# Fitting a nanobody to a Chryseobacterium sorting domain protein

A surface that mixes aromatic rings, charged side chains and exposed backbone poses a chemical problem: a binder must cover the nonpolar parts while compensating polar groups for the water they lose. The strands and loops of this target, a secretion system C-terminal sorting domain-containing protein from Chryseobacterium, presented such a surface.

Target sequence: MAIDDLTWTCYSTLGVNESTKSVQLPIYPNPIKNSEYLYLNKKVNEILIYNSEGRLIKKSNLKSNSILINDLLKGMYFLKTENTTQKFIVN

Starting nanobody (VHH): QVQLQESGGGLVQAGGSLRLSCAASGSSSSPFMVGWYRQAPGKQRELVAVITSGSPTYADSVKGRFTISRDNAKNTVYLQMDSLRPEDTAVYYCNALSMSGTFKEYWGQGTQVTVSS

Predicted complex (target, then binder):
């Protein structure tokens, strides 16, 4: 698997065909504390954050590579963009 | 491993309706989160609708016209598209997130929707 440095992630272990996917670098920091920014590795047009129960907590339509995490209960969340979904922890 | 198969695409006149289906196979559990995305030629992919255990989420451009629903007995998610417009023309992809075991994201192959004016 993996074609170049950015796409080294082994596409043949699990997941999407290499020819149509971008390498998804982890969002950070993870875990994150309230009053910190969560950084994506590229600008996205829309960010949706769901809690572990599947409820939408936050929606942003600002084209950005970051989002402020504030006033969230400690726990597991999912960040969904037009490209992918990633898990993060608020602690 | 989960496989997703979309169906229900086709050609329809503006103002018409289509119902897309996303059938999941290869897993004993229903996916935690299922979404529909679309990509028109020359445009970036965009999220259309998401269904979880909570209330569905919709892109602003489709609110009131599209409805996402789930039939857990058939392990199938539907996207009912009403009042279709030419700008809804795109390849529609379903996407599923499984939390059974390892976090895993799955994509379907897509189904073409073409809305003529």
């Amino acid at each position: 698997m993996a074609i170049d440095d950015l796409t080294w992630t082994c596409y043949s272990t699990l997941g999407v065909n290499e020819s149509t996917k971008s390498v998804q670098l982890p969002i950070y920091p993870n875990p994150i504390k309230n009053s910190e920014y969560l950084y994506l590795n590229k600008k996205v047009n829309e960010i949706l954050i769901y809690n572990s129960e599947g409820r939408l907590i936050k929606k942003s339509n600002l084209k950005s590579n970051s989002i402020l995490i504030n006033d969230l209960l400690k726990g597991m969340y999912f960040l969904k963009t037009e490209n992918t979904t990633q898990k993060f922890i608020v602690n | 491993q989960v496989q997703l198969q979309e169906s229900g695409g086709g050609l329809v006149q503006a103002g018409g309706s289509l119902r897309l289906s996303c059938a999941a196979s290869g897993s004993s559990s229903s996916p935690f989160m299922v979404g529909w995305y679309r990509q028109a030629p020359g445009k970036q992919r965009e999220l259309v609708a998401v269904i979880t255990s909570g209330s569905p989420t919709y892109a602003d451009s489709v609110k009131g016209r599209f409805t996402i629903s789930r039939d857990n007995a058939k392990n199938t998610v539907y996207l009912q598209m009403d009042s279709l417009r030419p700008e809804d023309t795109a390849v529609y992809y379903c996407n599923a997130l499984s939390m059974s075991g390892t976090f895993k994201e799955y994509w379907g192959q897509g189904t073409q929707v073409t809305v003529s004016s």

All structures and binding outcomes described here were predicted by a model rather than measured. Numbering runs sequentially along each chain, without an antibody scheme, and residues belong to the nanobody unless identified as the target's.

The starting design met the target with its framework and its three binding loops, CDR1, CDR2 and CDR3. Each round altered the best design so far, called the reference, and was compared with it.

## Round 1

Changing Met33 to Leu in CDR1, with Ser53 to Ala and Tyr58 to Phe in CDR2, lowered predicted affinity. Met33 had rested against target Tyr50 and Lys80, Ser53 had hydrogen-bonded to the backbone of target Glu53, and Tyr58 had grazed target Lys59. The variant could not be placed reliably, leaving the cause unresolved. The starting design remained the reference.

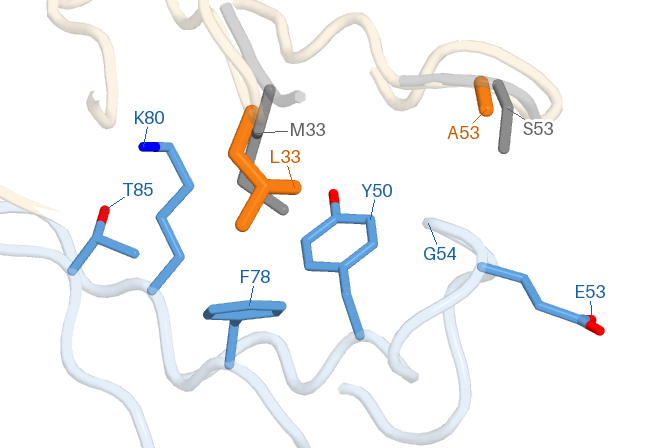
Met33 to Leu and Ser53 to Ala (old side chains gray, new orange) are shown with target Tyr50, Glu53 and Lys80 (blue). Only one of the repeated predictions is pictured each time, with dashes for its possible hydrogen bonds; the description keeps to bonds found in a majority of the models.

## Round 2

Thr57 to Met in CDR2 left predicted binding about the same and was not kept. A hydrogen bond to target Tyr50 gave way to contact with target Leu48 and Lys59, while framework Leu47 lost touch with target Lys80. Methionine's longer, nonpolar side chain may have roughly repaid those losses.

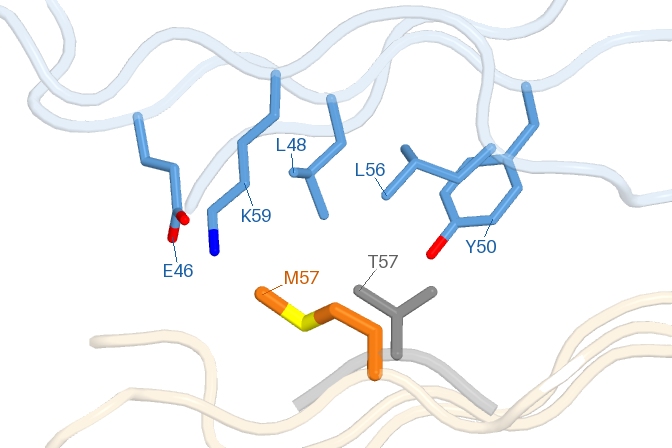
Thr57 to Met is shown with target Leu48, Tyr50 and Lys59.

## Round 3

With Ser53 to Gln in CDR2, predicted affinity was essentially unchanged, so the reference stood. Glutamine only brushed target Glu53, losing serine's hydrogen bond to that backbone, and Phe103 gained contact with target Gln86. The serine's bond therefore seemed dispensable.

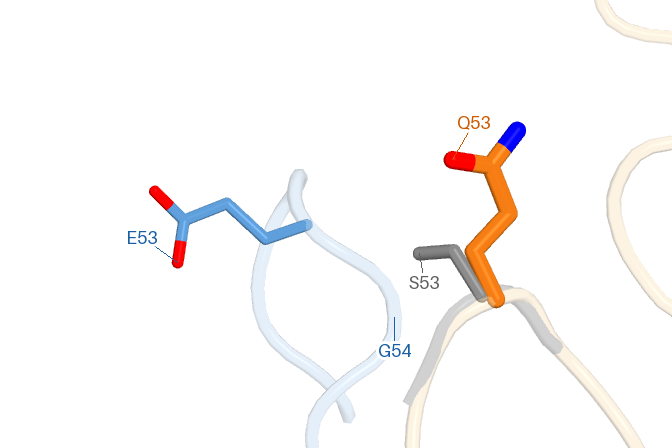
Ser53 to Gln appears beside target Glu53 and Gly54.

## Round 4

Phe32 to Leu in CDR1, with Lys104 to Ile and Glu105 to Ser in CDR3, made predicted binding much weaker and was discarded. Phe32 had covered target Gly54 and Phe78, Glu105 had hydrogen-bonded to target Thr84 and the backbone of target Thr85, and Lys104 had lacked a consistent partner. No dependable complex emerged. Losing the ring or the glutamate's reach could have been responsible.

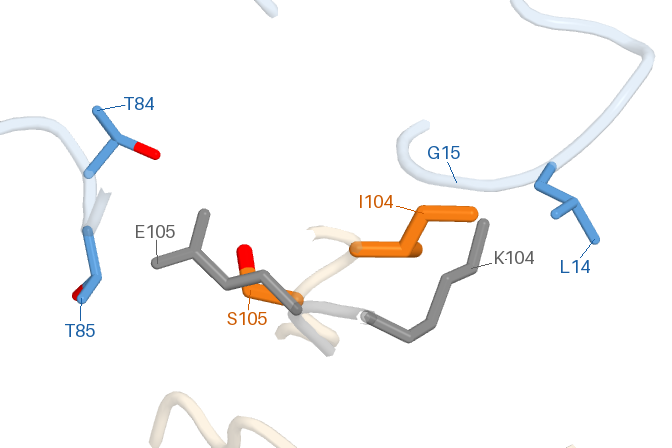
Glu105 to Ser and Lys104 to Ile are overlaid on the earlier pose near target Thr84 and Thr85.

## Round 5

Ser55 to Asp in CDR2, with Leu97 to Asn and Lys104 to Glu in CDR3, gave higher predicted affinity and a new reference. Leu97 had lain against target Phe78, whereas Asn97 hydrogen-bonded to target Lys80 and Thr85. Glu104 reached target Lys21, Phe103 gained contact with target Thr85 and Gln86, and position 55 stayed unengaged.

An amide can both donate and accept hydrogen bonds, which plausibly suited this polar spot, although the substitutions were never tested separately.

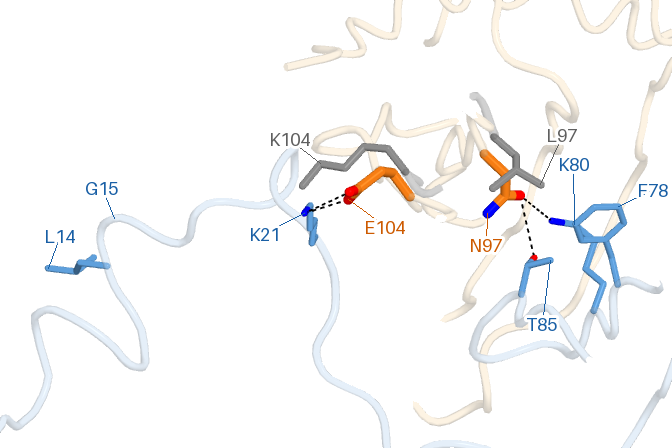
Leu97 to Asn and Lys104 to Glu are shown with target Lys21, Phe78, Lys80 and Thr85.

## Round 6

After Phe103 to Pro and Glu104 to His in CDR3, predicted affinity was far lower, and neither was retained. Phe103 had spanned target Phe78, Thr85, Gln86 and Lys87, while Glu104 had touched target Lys21. The variant's placement was uncertain. Proline removes both the broad ring and a backbone hydrogen-bond donor, making it a plausible but unproven cause.

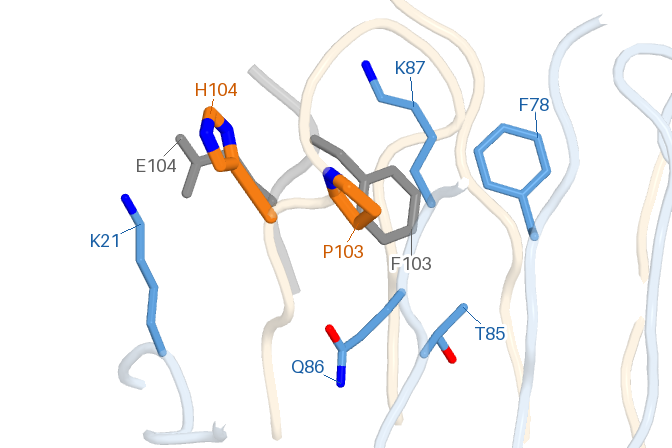
Phe103 to Pro and Glu104 to His are overlaid on the earlier pose near target Lys21, Phe78 and Gln86.

## Round 7

Thr57 to Arg in CDR2 greatly weakened predicted binding and was dropped. Arginine exchanged the hydrogen bond to target Tyr50 for a salt bridge with target Glu46 and contact with target Leu48 and Leu56, but brought positive charge close to target Lys59. Leu47 shifted from target Leu48 to target Lys80, and Trp107 gained a backbone hydrogen bond with target Thr20.

Methionine had given up threonine's bond without evident cost, so charge repulsion or arginine's bulk was the likelier problem. A new salt bridge did not guarantee a gain.

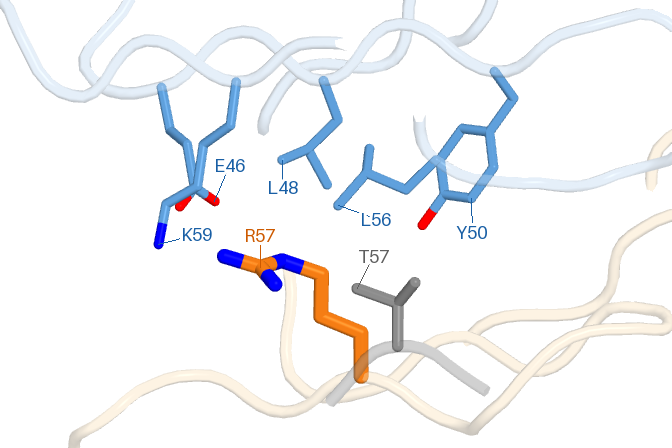
Thr57 to Arg is shown among target Glu46, Leu48, Leu56 and Lys59.

## Round 8

Gly54 to Val in CDR2, with Phe103 to Asp and Glu105 to Arg in CDR3, gave much lower predicted affinity, leaving the reference in place. The nanobody's Gly54 had only skimmed the target's Gly54. Phe103, however, had covered the patch around target Phe78, and Glu105 had hydrogen-bonded to target Ser22, Thr84 and Thr85. No trustworthy arrangement was found. Replacing a ring with a charge, or a hydrogen-bond acceptor with a donor, may have undermined CDR3.

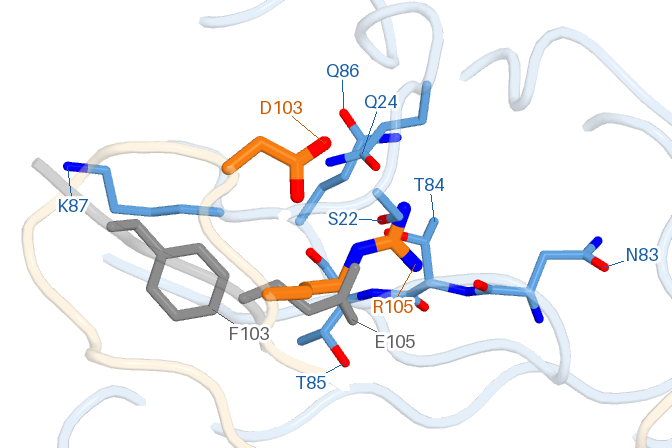
Glu105 to Arg and Phe103 to Asp are overlaid on the earlier pose near target Thr84, Thr85 and Gln86.

## Round 9

Met33 to Phe in CDR1 and Thr52 to Tyr in CDR2 produced far weaker predicted binding and were set aside. Both original residues had leaned on target Tyr50, with Met33 also touching target Lys80 and Thr52 hydrogen-bonding to the backbone of target Gly54. The larger rings may have overcrowded this region, though there was no reliable structure to confirm it.

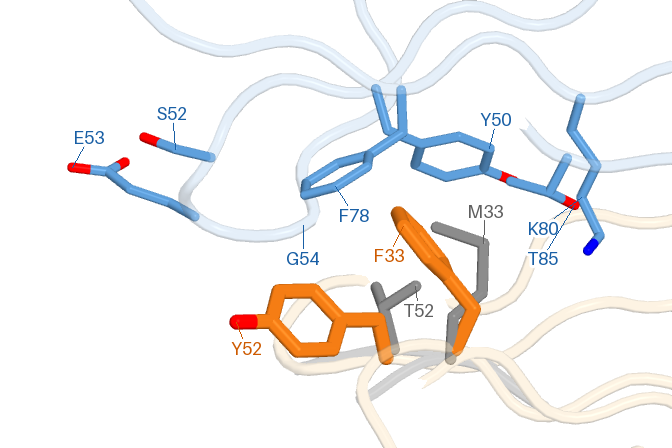
Met33 to Phe and Thr52 to Tyr are overlaid on the earlier pose near target Tyr50, Gly54 and Lys80.

## Round 10

With Phe32 to Asn in CDR1, plus Ser53 to Arg and Tyr58 to Leu in CDR2, predicted affinity was lower and the reference held. The nanobody shifted, Asn32 lost phenylalanine's contacts with target Gly54 and Phe78, and Met99 left target Met76. Arg53 lay against target Glu53 without serine's hydrogen bond, while Leu58 lost tyrosine's light touch on target Lys59. Removing the Phe32 ring was a reasonable suspect, but was not isolated.

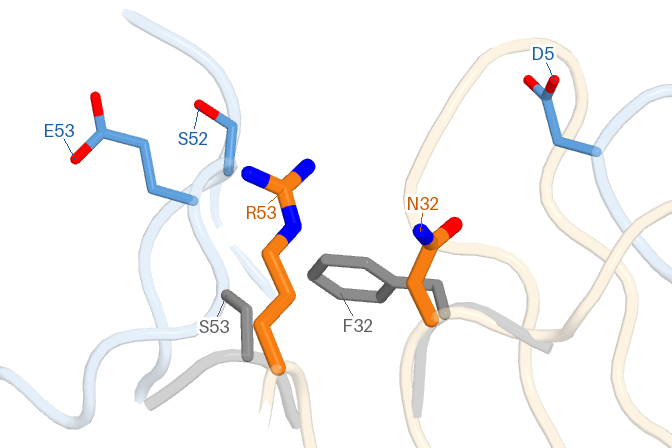
Phe32 to Asn and Ser53 to Arg appear near target Ser52 and Glu53, with the old binder overlaid on the new pose.

## Round 11

Pro56 to Ile in CDR2 strengthened predicted binding and was carried forward. Neither residue touched the target consistently. Instead, neighboring Asp55 gained hydrogen bonds to the target backbone at Gly54 and Leu56 and settled against target Arg55, while framework Tyr37 lost its packing against target Lys80. Proline restricts backbone geometry, so its removal probably let the loop fit more closely.

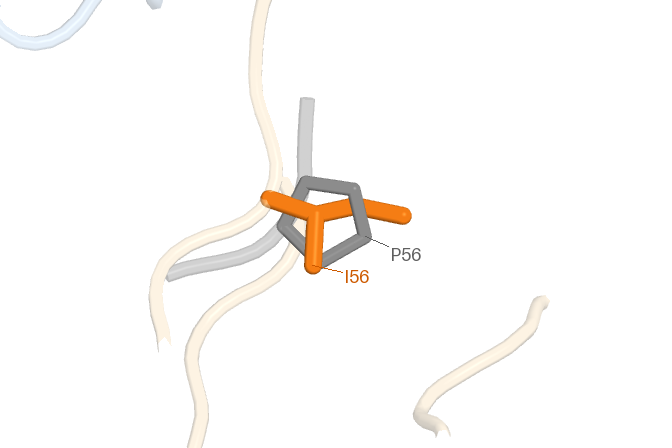
Pro56 to Ile is shown with no target residue close enough to draw.

## Round 12

Ser53 to Arg in CDR2, with Asn95 to Trp and Glu105 to Thr in CDR3, sharply lowered predicted affinity and was rejected. The original residues had hydrogen-bonded to the target: Ser53 at Glu53, Asn95 at Lys80, and Glu105 at Thr84 and Thr85. The new contacts could not be established. Tryptophan may have crowded the lysine, and threonine may have been too short to replace glutamate.

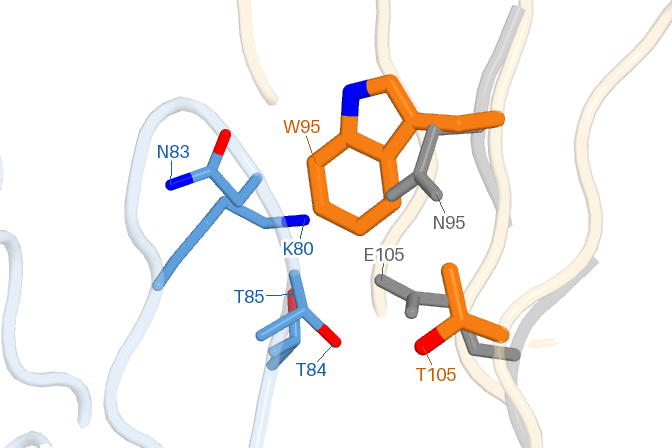
Glu105 to Thr and Asn95 to Trp are overlaid on the earlier pose near target Lys80, Thr84 and Thr85.

## Round 13

Phe32 to Lys and Met33 to Asp in CDR1, with Phe103 to Asn in CDR3, left predicted binding far weaker, and none was kept. The nanobody adopted a different pose, with Lys32 against target Leu62, Asp33 hydrogen-bonding to the backbone of target Asn61, and Asn103 bonding to target Ser64 and Ser66. Making all three side chains polar probably removed the nonpolar surface that had positioned the nanobody over target Tyr50 and Phe78.

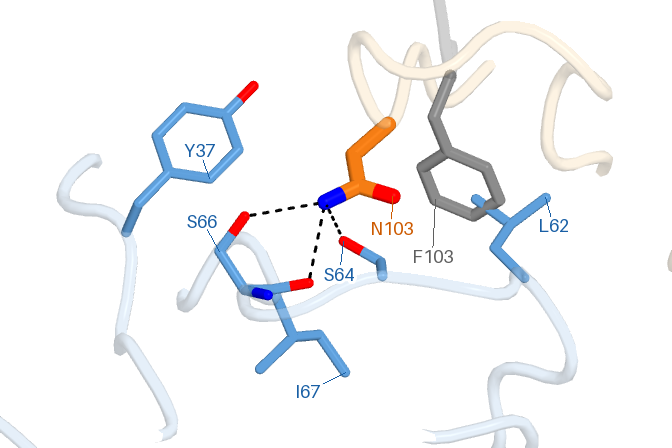
Phe103 to Asn appears near target Leu62, Ser64 and Ser66, with the old binder overlaid on the new pose.

## Round 14

Ser28 to Thr in CDR1 made no appreciable difference to predicted affinity and was not adopted. Neither side chain had a lasting target contact, so the added methyl group presumably had little to act on.

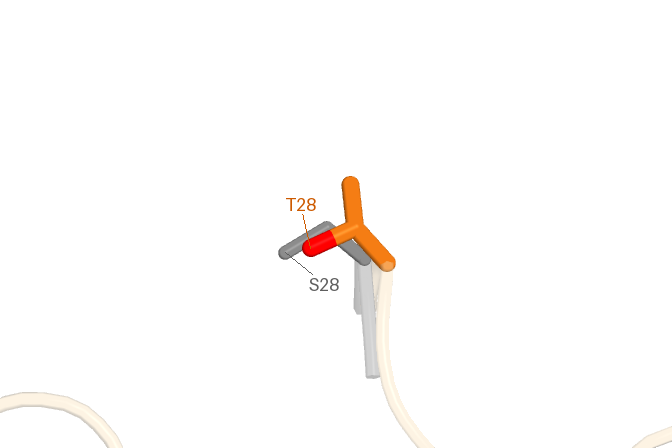
Ser28 to Thr appears with the old binder overlaid on the new pose and no target residue nearby.

## Round 15

Val34 to Met in CDR1 and Gly54 to Leu in CDR2 raised predicted affinity, and both entered the reference. Glycine had only brushed target Glu53, Gly54 and Arg55, whereas leucine nestled against them. Asp55 gained packing against target Leu56, and Glu105 added packing and hydrogen bonding with target Thr85. Hydrogen bonds from Ser53 to target Glu53 and from Asp55 to target Gly54 were lost.

Leucine's fuller coverage of the target loop offered a likely explanation. Position 34 had no persistent contact before or after, but an indirect contribution remained possible.

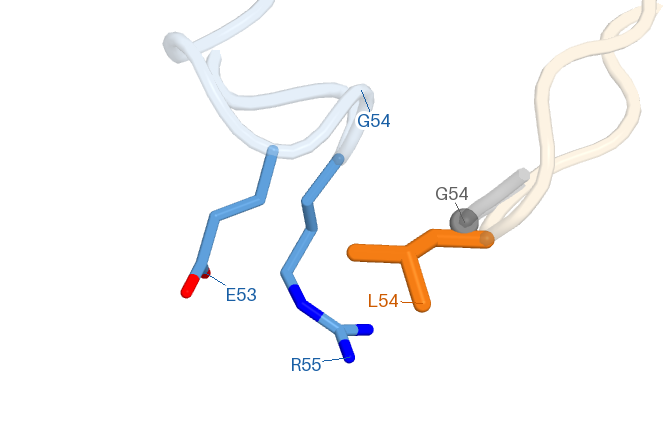
Gly54 to Leu appears near target Glu53, Gly54 and Arg55, with the old binder overlaid on the new pose.

## Round 16

Glu105 to Leu in CDR3 was enough to make predicted binding much weaker, so glutamate stayed. It had lain against target Thr84 and Thr85 and hydrogen-bonded to both, whereas the variant found no convincing placement. Leucine offers similar bulk but no side-chain hydrogen bonds, suggesting that the carboxylate mattered. That reading also fitted rounds 4, 8 and 12.

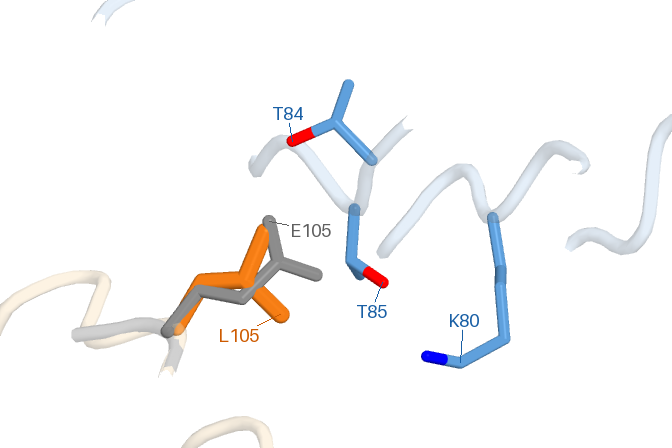
Glu105 to Leu is overlaid on the earlier pose near target Lys80, Thr84 and Thr85.

## Round 17

Asn95 to Pro, at the base of CDR3, gave far lower predicted affinity and was discarded. Asparagine had hydrogen-bonded to target Lys80, which proline's side chain cannot do. Proline might also have distorted the backbone, and without a well-defined complex these explanations could not be separated.

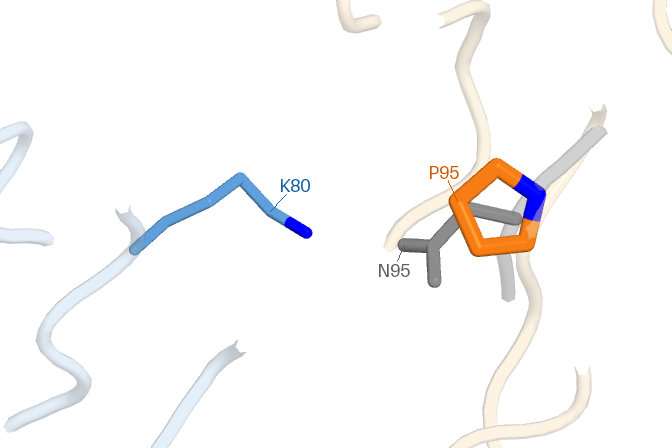
Asn95 to Pro is overlaid on the earlier pose beside target Lys80.

## Round 18

After Ser28 to Thr in CDR1 and Ser100 to Gly in CDR3, predicted binding was about as strong as before, and the reference was retained. Neither position engaged the target consistently in either design, which probably explained the tolerance.

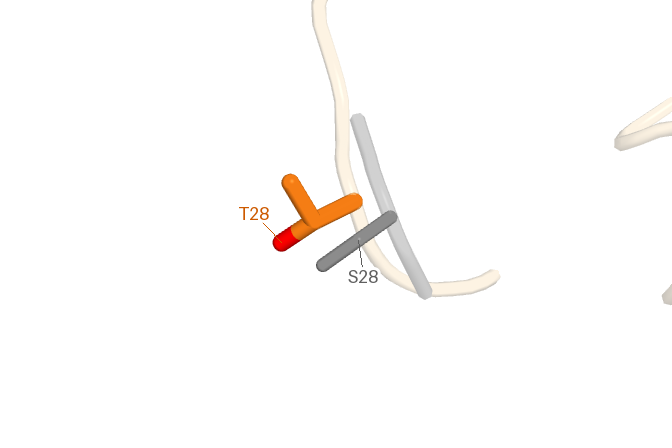
Ser28 to Thr is shown with no target residue within drawing range.

## The final design and the target's preferences

The best design was the reference from round 15, with far higher predicted affinity than the start and a confidently modelled interface. It carried Val34 to Met, Gly54 to Leu, Ser55 to Asp, Pro56 to Ile, Leu97 to Asn and Lys104 to Glu.

Final sequence: QVQLQESGGGLVQAGGSLRLSCAASGSSSSPFMMGWYRQAPGKQRELVAVITSLDITYADSVKGRFTISRDNAKNTVYLQMDSLRPEDTAVYYCNANSMSGTFEEYWGQGTQVTVSS

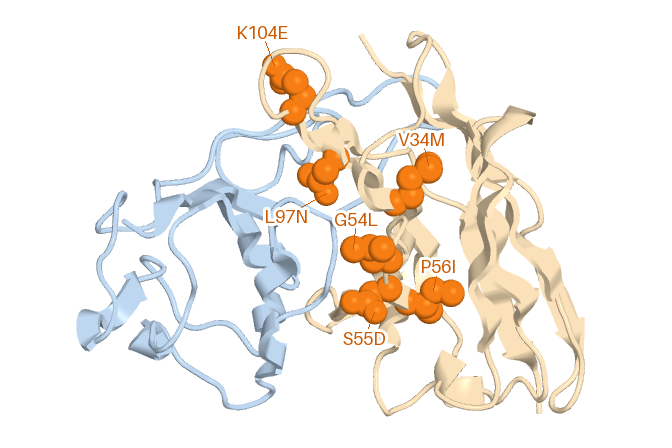
The final complex shows the target in pale blue and the nanobody in pale orange, with side chains that differ from the start as orange spheres.

The predictions favored nonpolar cover for the target's aromatic rings: Phe32, Met99 and Phe103 around target Phe78, and Met33 and Val50 against target Tyr50. Beside that patch they favored hydrogen-bonding side chains, with Tyr37, Asn95 and Asn97 around target Lys80, and Glu105 at target Thr84 and Thr85. Single substitutions supported Asn95 and Glu105 most directly. The framework also contributed, through Arg45 bonding to the target backbone and Asp60 pairing with target Lys59.

In CDR2, the favored arrangement set compact Thr52, nonpolar Leu54 and polar Asp55 along the target loop from Glu53 to Leu56, with isoleucine replacing proline at nanobody position 56.

The predictions argued against arginine at nanobody position 57, proline at 95 and loss of the carboxylate at 105. Less directly, because those substitutions came in groups, they favored keeping the rings of Phe32 and Phe103 and avoiding bulky aromatics at 33, 52 and 95.